User: What is the target, and where is the site?

Advisor: The target is an acyl-CoA dehydrogenase from Arthrobacter. The site is mostly helical, mixing hydrophobic side chains with polar and charged ones, and includes a loop leucine. All structures and binding effects here are computational predictions, with no experimental measurement behind them.

User: Here is the target sequence: MDIVEFLLARIREDLQKSGELLGRPSLSASDRWYEERLLLEAQAKHAVVEVVGAARQAALASLLENGDAITGSTAQGLHWTDLVLKALTLPYTRHADYQPSWALP

The starting design is a 92-residue minibinder: HGKKRRKKLFKKAEKLKERLEKFAAIESPSDAEIDAGYAVIYEALEILIALIMETDDPDELRRFTDLLNRVALLGAKHFANVQAKEAREAAQ

This is the structural model for those sequences.
Amino acid sequence: MDIVEFLLARIREDLQKSGELLGRPSLSASDRWYEERLLLEAQAKHAVVEVVGAARQAALASLLENGDAITGSTAQGLHWTDLVLKALTLPYTRHADYQPSWALP
Amino acid sequence: HGKKRRKKLFKKAEKLKERLEKFAAIESPSDAEIDAGYAVIYEALEILIALIMETDDPDELRRFTDLLNRVALLGAKHFANVQAKEAREAAQ
Repeated sequence: MDIVEFLLARIREDLQKSGELLGRPSLSASDRWYEERLLLEAQAKHAVVEVVGAARQAALASLLENGDAITGSTAQGLHWTDLVLKALTLPYTRHADYQPSWALP
Repeated sequence: HGKKRRKKLFKKAEKLKERLEKFAAIESPSDAEIDAGYAVIYEALEILIALIMETDDPDELRRFTDLLNRVALLGAKHFANVQAKEAREAAQ
């Protein structure tokens, strides 16, 4: 499983859980406020993963297309996107699909 | 213990994010601007990742992660500008 696919799956699960809780009529005002904040945070993480993942894919596509003539900017694009994606896996390190190769050094 | 140091480092990361905003606004960066923009990205990420891994305070973790996300979006914009510039030059 690719790191982006893993993150999107985990964040989608968080979004689904928040949506289920927010849909309950018995939810207190304080629980609703808290859950709405978690929903917004998960939505923001989802957007970041999509944007950073697209940048990573663009860098990979550029490497495959250009071969040995790759500029340093393309290699730098791969490295910083890997750092971000690995950092975002930290809440999910106990998930069964988590890969130890994603650990930050 | 360490909270004062983390606050100082977080302020440094915030200043780096402000610098990155300026680089991300450059649609056709020079080679020097490309390199400088990436240097700011790496320095900000290094600080923020270290802060995230160090803290056991949930409020700090949320704040550090929020800034990491903002740096990541700006970094993606800088990268997109670089890729668009290189594509335009290759088409000439």

Each step edits the working design, the best one so far. What does R62V do?

Advisor: Binder R62, on helix 3, forms a salt bridge with target E41. With valine, predicted affinity falls, so arginine stays. V62 touches target R37 instead, and losing the charge pair probably explains the cost.

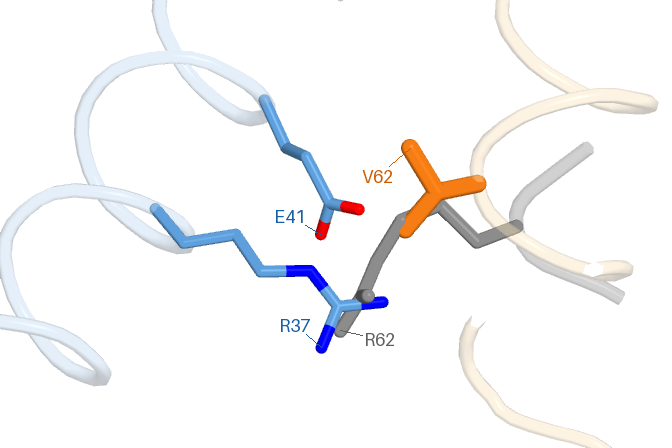
R62V beside target R37 and E41, with the old side chain gray, the new one orange and target residues blue. Dashes in these pictures mark polar contacts in a single prediction; the text counts only contacts that most of the models share.

User: What about L68R?

Advisor: Binder L68, on helix 3, only grazes target A87 and L88. The variant is far inferior by the score and is dropped. R68 rests against target L88, likely placing a charge where hydrophobic surroundings cannot compensate it.

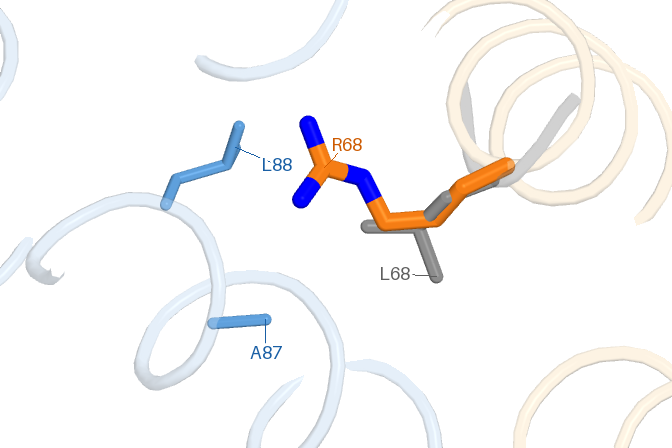
L68R near target A87 and L88.

User: How does I41S fare?

Advisor: Binder I41, on helix 2, lies against target W80. Predicted affinity falls, and isoleucine is kept. Serine hardly reaches the ring, and binder Y42 and I49 lose contact with target L83 and A87, respectively. New hydrogen bonds from binder Y38 and E86 apparently cannot repay the lost packing.

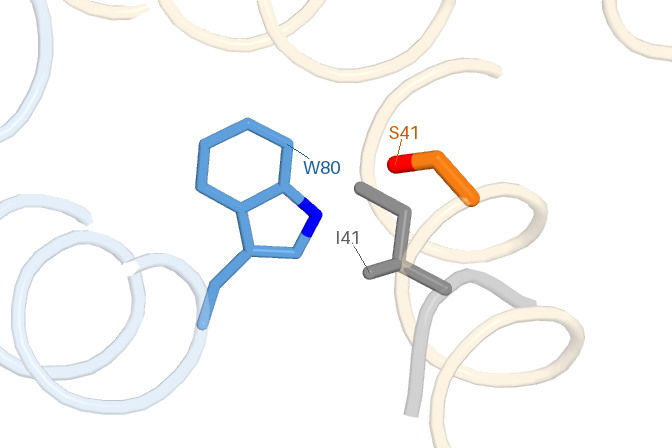
I41S beside target W80.

User: And L73A?

Advisor: Binder L73, on helix 3, sits against target V48 and V51. Alanine brings a steep fall in predicted affinity and is not retained. The complex cannot be placed reliably, so any explanation is tentative, but a methyl group may be too short to cover those valines.

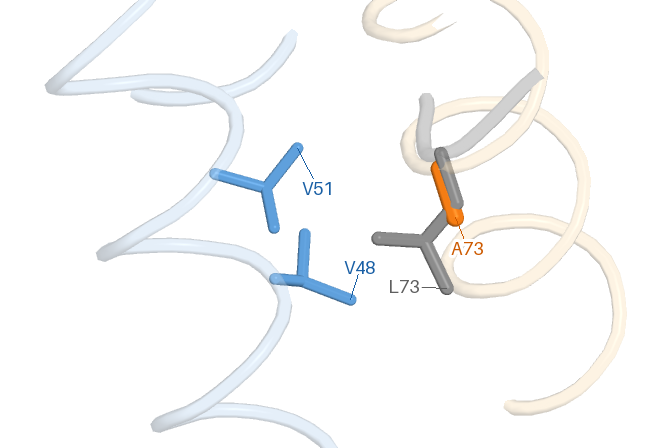
L73A with target V48 and V51.

User: What happens with N69L?

Advisor: Binder N69, on helix 3, contacts target V48. The edit is superior by the score and enters the working design. L69 keeps that contact and also reaches target K45 and L88. Leucine probably suits these nonpolar surfaces, including the lysine's hydrocarbon stem, better than an amide does.

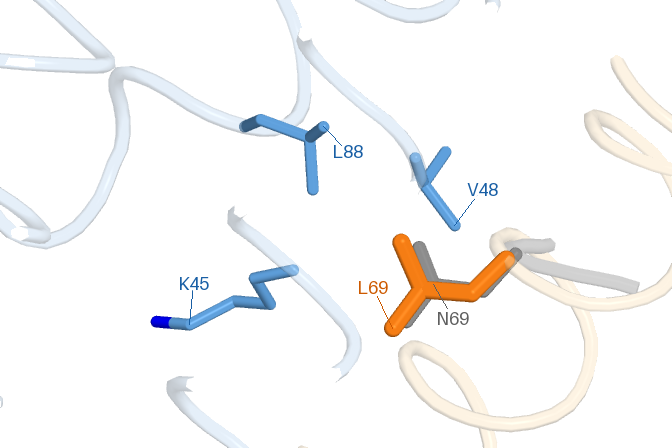
N69L among target K45, V48 and L88.

User: What does Y38F do?

Advisor: Binder Y38, on helix 2, currently leans on target Q76 and W80. Predicted affinity is essentially unchanged, so tyrosine stays. Phenylalanine touches the same residues, suggesting that the hydroxyl adds little in this setting.

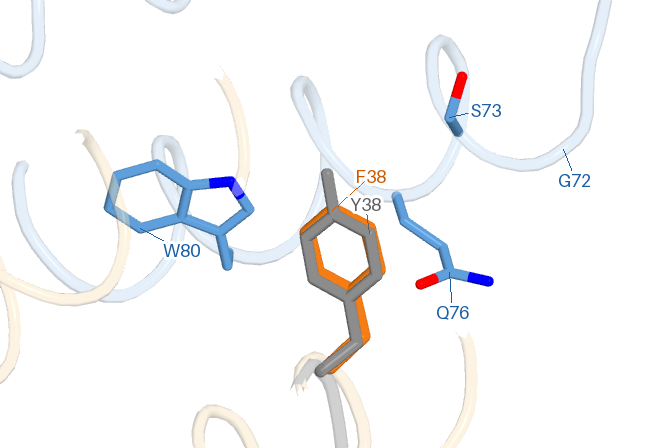
Y38F with target G72, S73, Q76 and W80.

User: How about L73S?

Advisor: Binder L73 still covers target V48 and V51. Serine is far inferior by the score and is discarded. It merely brushes target V48; like alanine, it probably leaves the patch underfilled, and it adds polarity too.

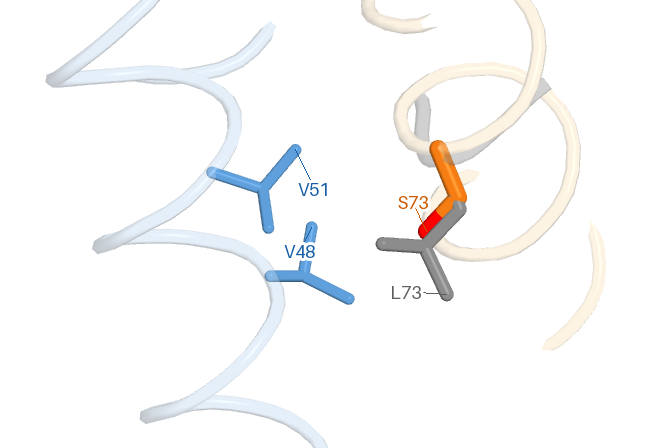
L73S beside target V48 and V51.

User: What comes of Y42N?

Advisor: Binder Y42, on helix 2, hydrogen-bonds to target Q76, including its backbone, and lies against target H79, W80 and L83. Predicted affinity rises, and N42 joins L69 in the working design. Asparagine only skims target H79, W80 and L83. Elsewhere, binder D35 gains a hydrogen bond to target Q76, while binder A76 loses contact with target W80. The helix may settle differently without the ring, but the contacts do not clearly explain the gain.

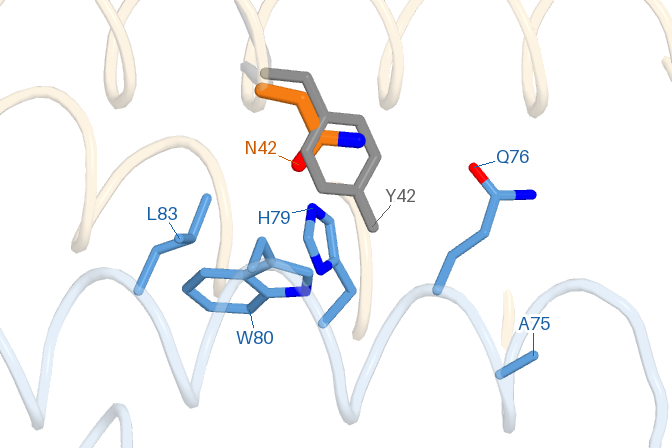
Y42N near target A75, Q76, H79, W80 and L83.

User: And N42A?

Advisor: Binder N42 lightly touches target H79, W80 and L83. With alanine, predicted affinity falls sharply, so asparagine remains. A42 still skims target H79 and L83 but no longer W80. That small difference hardly explains the drop, though the series suggests that a medium-sized polar group fits better than either a ring or a methyl.

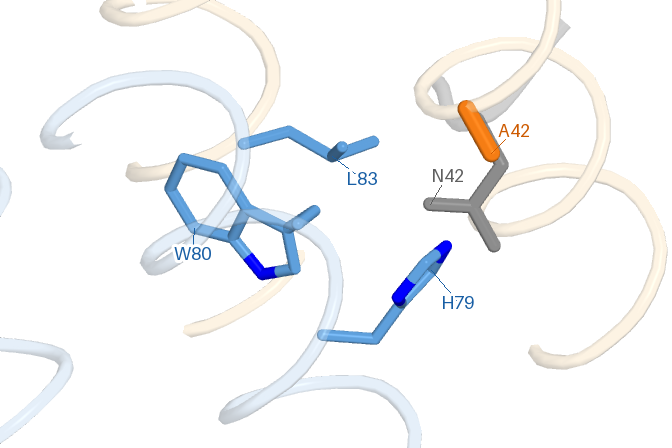
N42A with target H79, W80 and L83.

User: What does Y38F do with N42 present?

Advisor: Binder Y38 again starts against target Q76 and W80. This version is superior by the score and becomes the working design. F38 keeps those contacts and adds target S73. Binder N42 replaces binder D35 as the hydrogen-bond partner of target Q76, and binder A76 regains target W80. The same edit was neutral alongside binder Y42, so its benefit seems to depend on that neighbour.

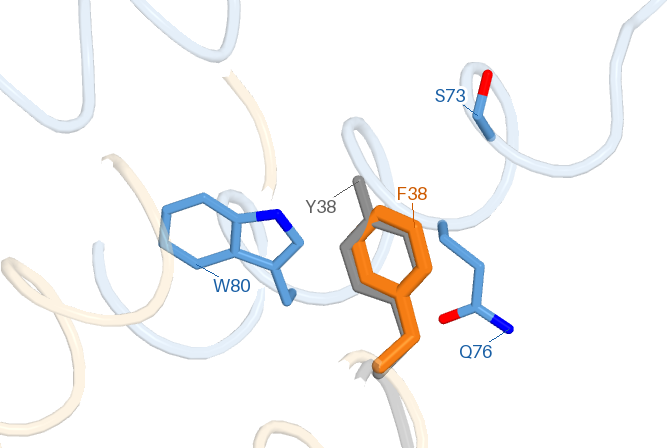
Y38F against target S73, Q76 and W80.

User: What about S28T?

Advisor: Binder S28 sits in a loop with no persistent target contact. The two designs are about level by the score, and serine stays. Threonine makes no lasting contact either, which probably explains the tie.

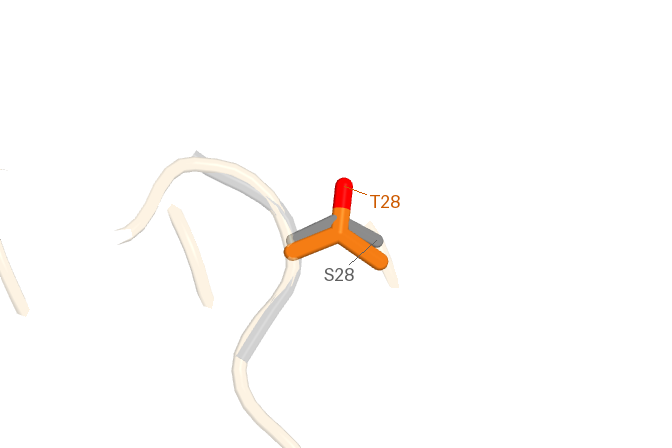
S28T, with no target residue close enough to draw.

User: How does L45F fare?

Advisor: Binder L45, on helix 2, nestles against target W80, L83 and V84. Predicted affinity takes a large fall, and leucine is retained. F45 keeps target W80 and V84 but loses L83, and the hydrogen bond from binder N42 to target Q76 disappears. The rigid ring probably fits this space poorly and shifts its neighbours.

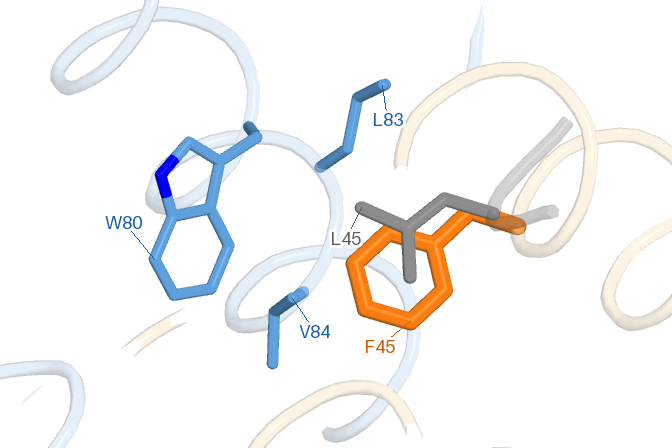
L45F among target W80, L83 and V84.

User: And I49Q?

Advisor: Binder I49, on helix 2, contacts target L83, A87 and L104. Glutamine is inferior by the score and is set aside. It keeps target L83 and L104 and hydrogen-bonds to the L83 backbone, but loses A87. Binder R62 also ceases to sit near the like-charged target R37. Neither the bond nor that relief seems to offset putting an amide in a hydrophobic patch.

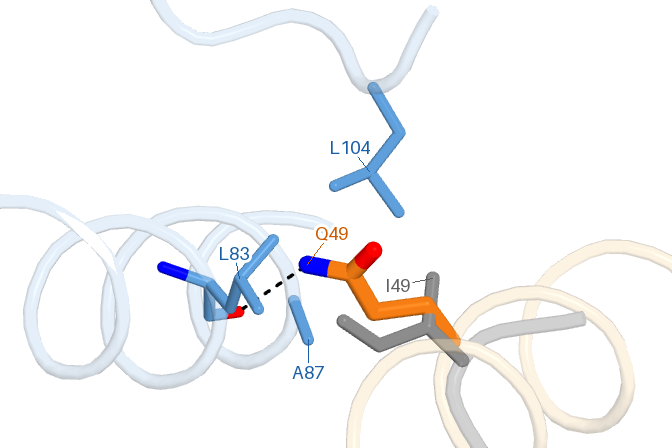
I49Q with target L83, A87 and L104.

User: What happens with L73Y?

Advisor: Binder L73 rests on target V48 and V51. Predicted affinity falls, so the working design is unchanged. Y73 holds no stable target contact, while binder L45 loses target L83 and binder A76 loses target W80. With smaller and larger replacements both losing, leucine's shape appears to matter.

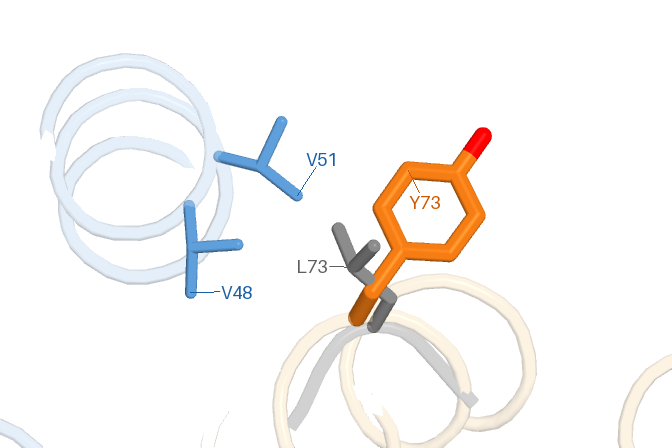
L73Y near target V48 and V51.

User: What does F79N do?

Advisor: Binder F79, on helix 3, spans target A55, A59, G77 and W80. The result is far inferior by the score, and phenylalanine stays. N79 keeps only target W80, and binder N42 loses its hydrogen bond to target Q76. The target's small alanines and glycine likely leave a hollow that a ring fills and asparagine cannot.

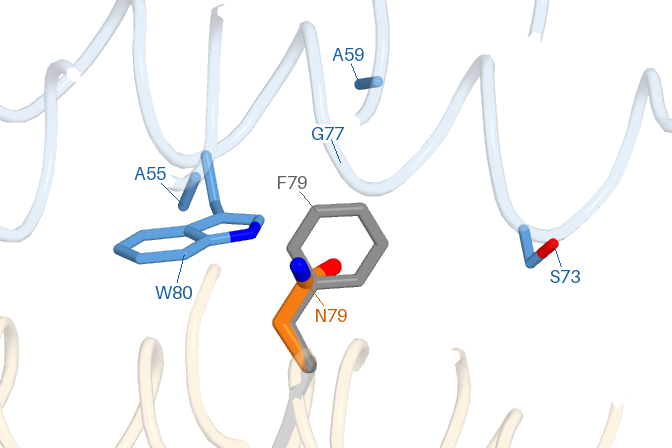
F79N with target A55, A59, S73, G77 and W80.

User: How about G75F?

Advisor: Binder G75, on helix 3, makes faint contact with target W80. Predicted affinity falls steeply, and glycine is kept. The binder's placement becomes uncertain, so the new contacts cannot be read. One possibility is that a ring has no room this close to the target helix.

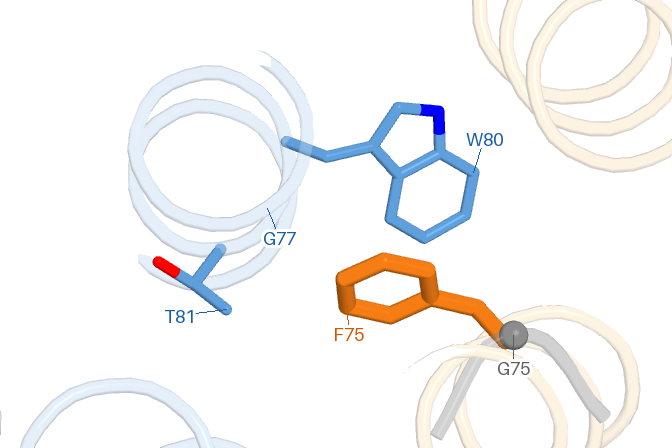
G75F near target G77, W80 and T81.

User: And E86L?

Advisor: Binder E86, on helix 3, hydrogen-bonds to target S73. Leucine proves inferior by the score and is not carried forward. It just brushes that serine, and binder A76 loses contact with target W80. Leucine's inability to accept a hydrogen bond is the likely cause.

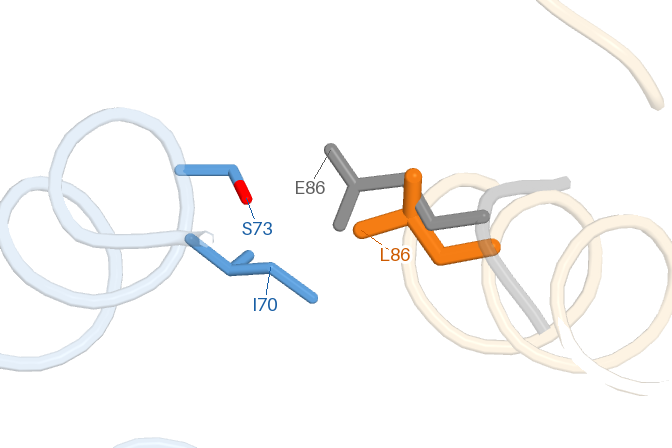
E86L beside target I70 and S73.

User: Which design is best overall?

Advisor: The working design with Y38F/Y42N/N69L is far superior to the start by the score, and its predicted interface is confident.

Its sequence is: HGKKRRKKLFKKAEKLKERLEKFAAIESPSDAEIDAGFAVINEALEILIALIMETDDPDELRRFTDLLLRVALLGAKHFANVQAKEAREAAQ

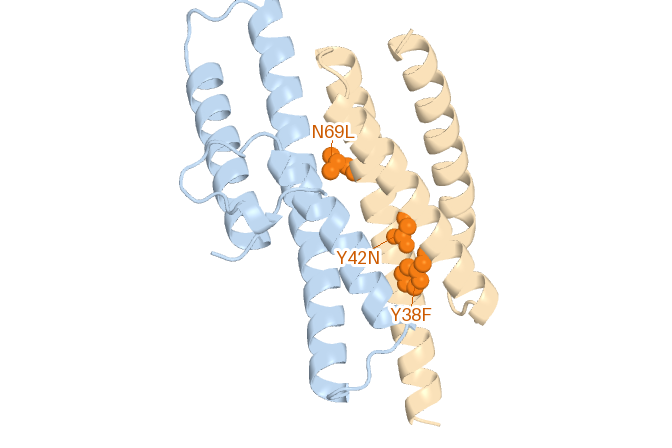
The final complex, with the target pale blue, the binder pale orange and side chains that differ from the start as orange spheres.

User: What does this target want from a binder?

Advisor: The predictions favor closely fitted hydrophobic side chains around target W80 and the nearby aliphatic surface. On binder helix 2, that means I41 against target W80, L45 across target W80, L83 and V84, and I49 toward target L83, A87 and L104. On binder helix 3, they favor L68 by target L88, L69 by target K45, V48 and L88, L73 on target V48 and V51, and the F79 ring over target A55, A59 and G77.

The favored polar residues have specific partners: binder R62 with target E41, binder E86 with target S73, and binder N42 with target Q76. Binder F38 is preferred over tyrosine once N42 is present.

The predictions argue against removing those polar groups, putting charge at binder position 68 or polar side chains at 41, 49, 73 or 79, and shrinking binder L73. They also disfavor rings at binder positions 45, 73 and 75, where matching the available space seems to matter more than adding bulk.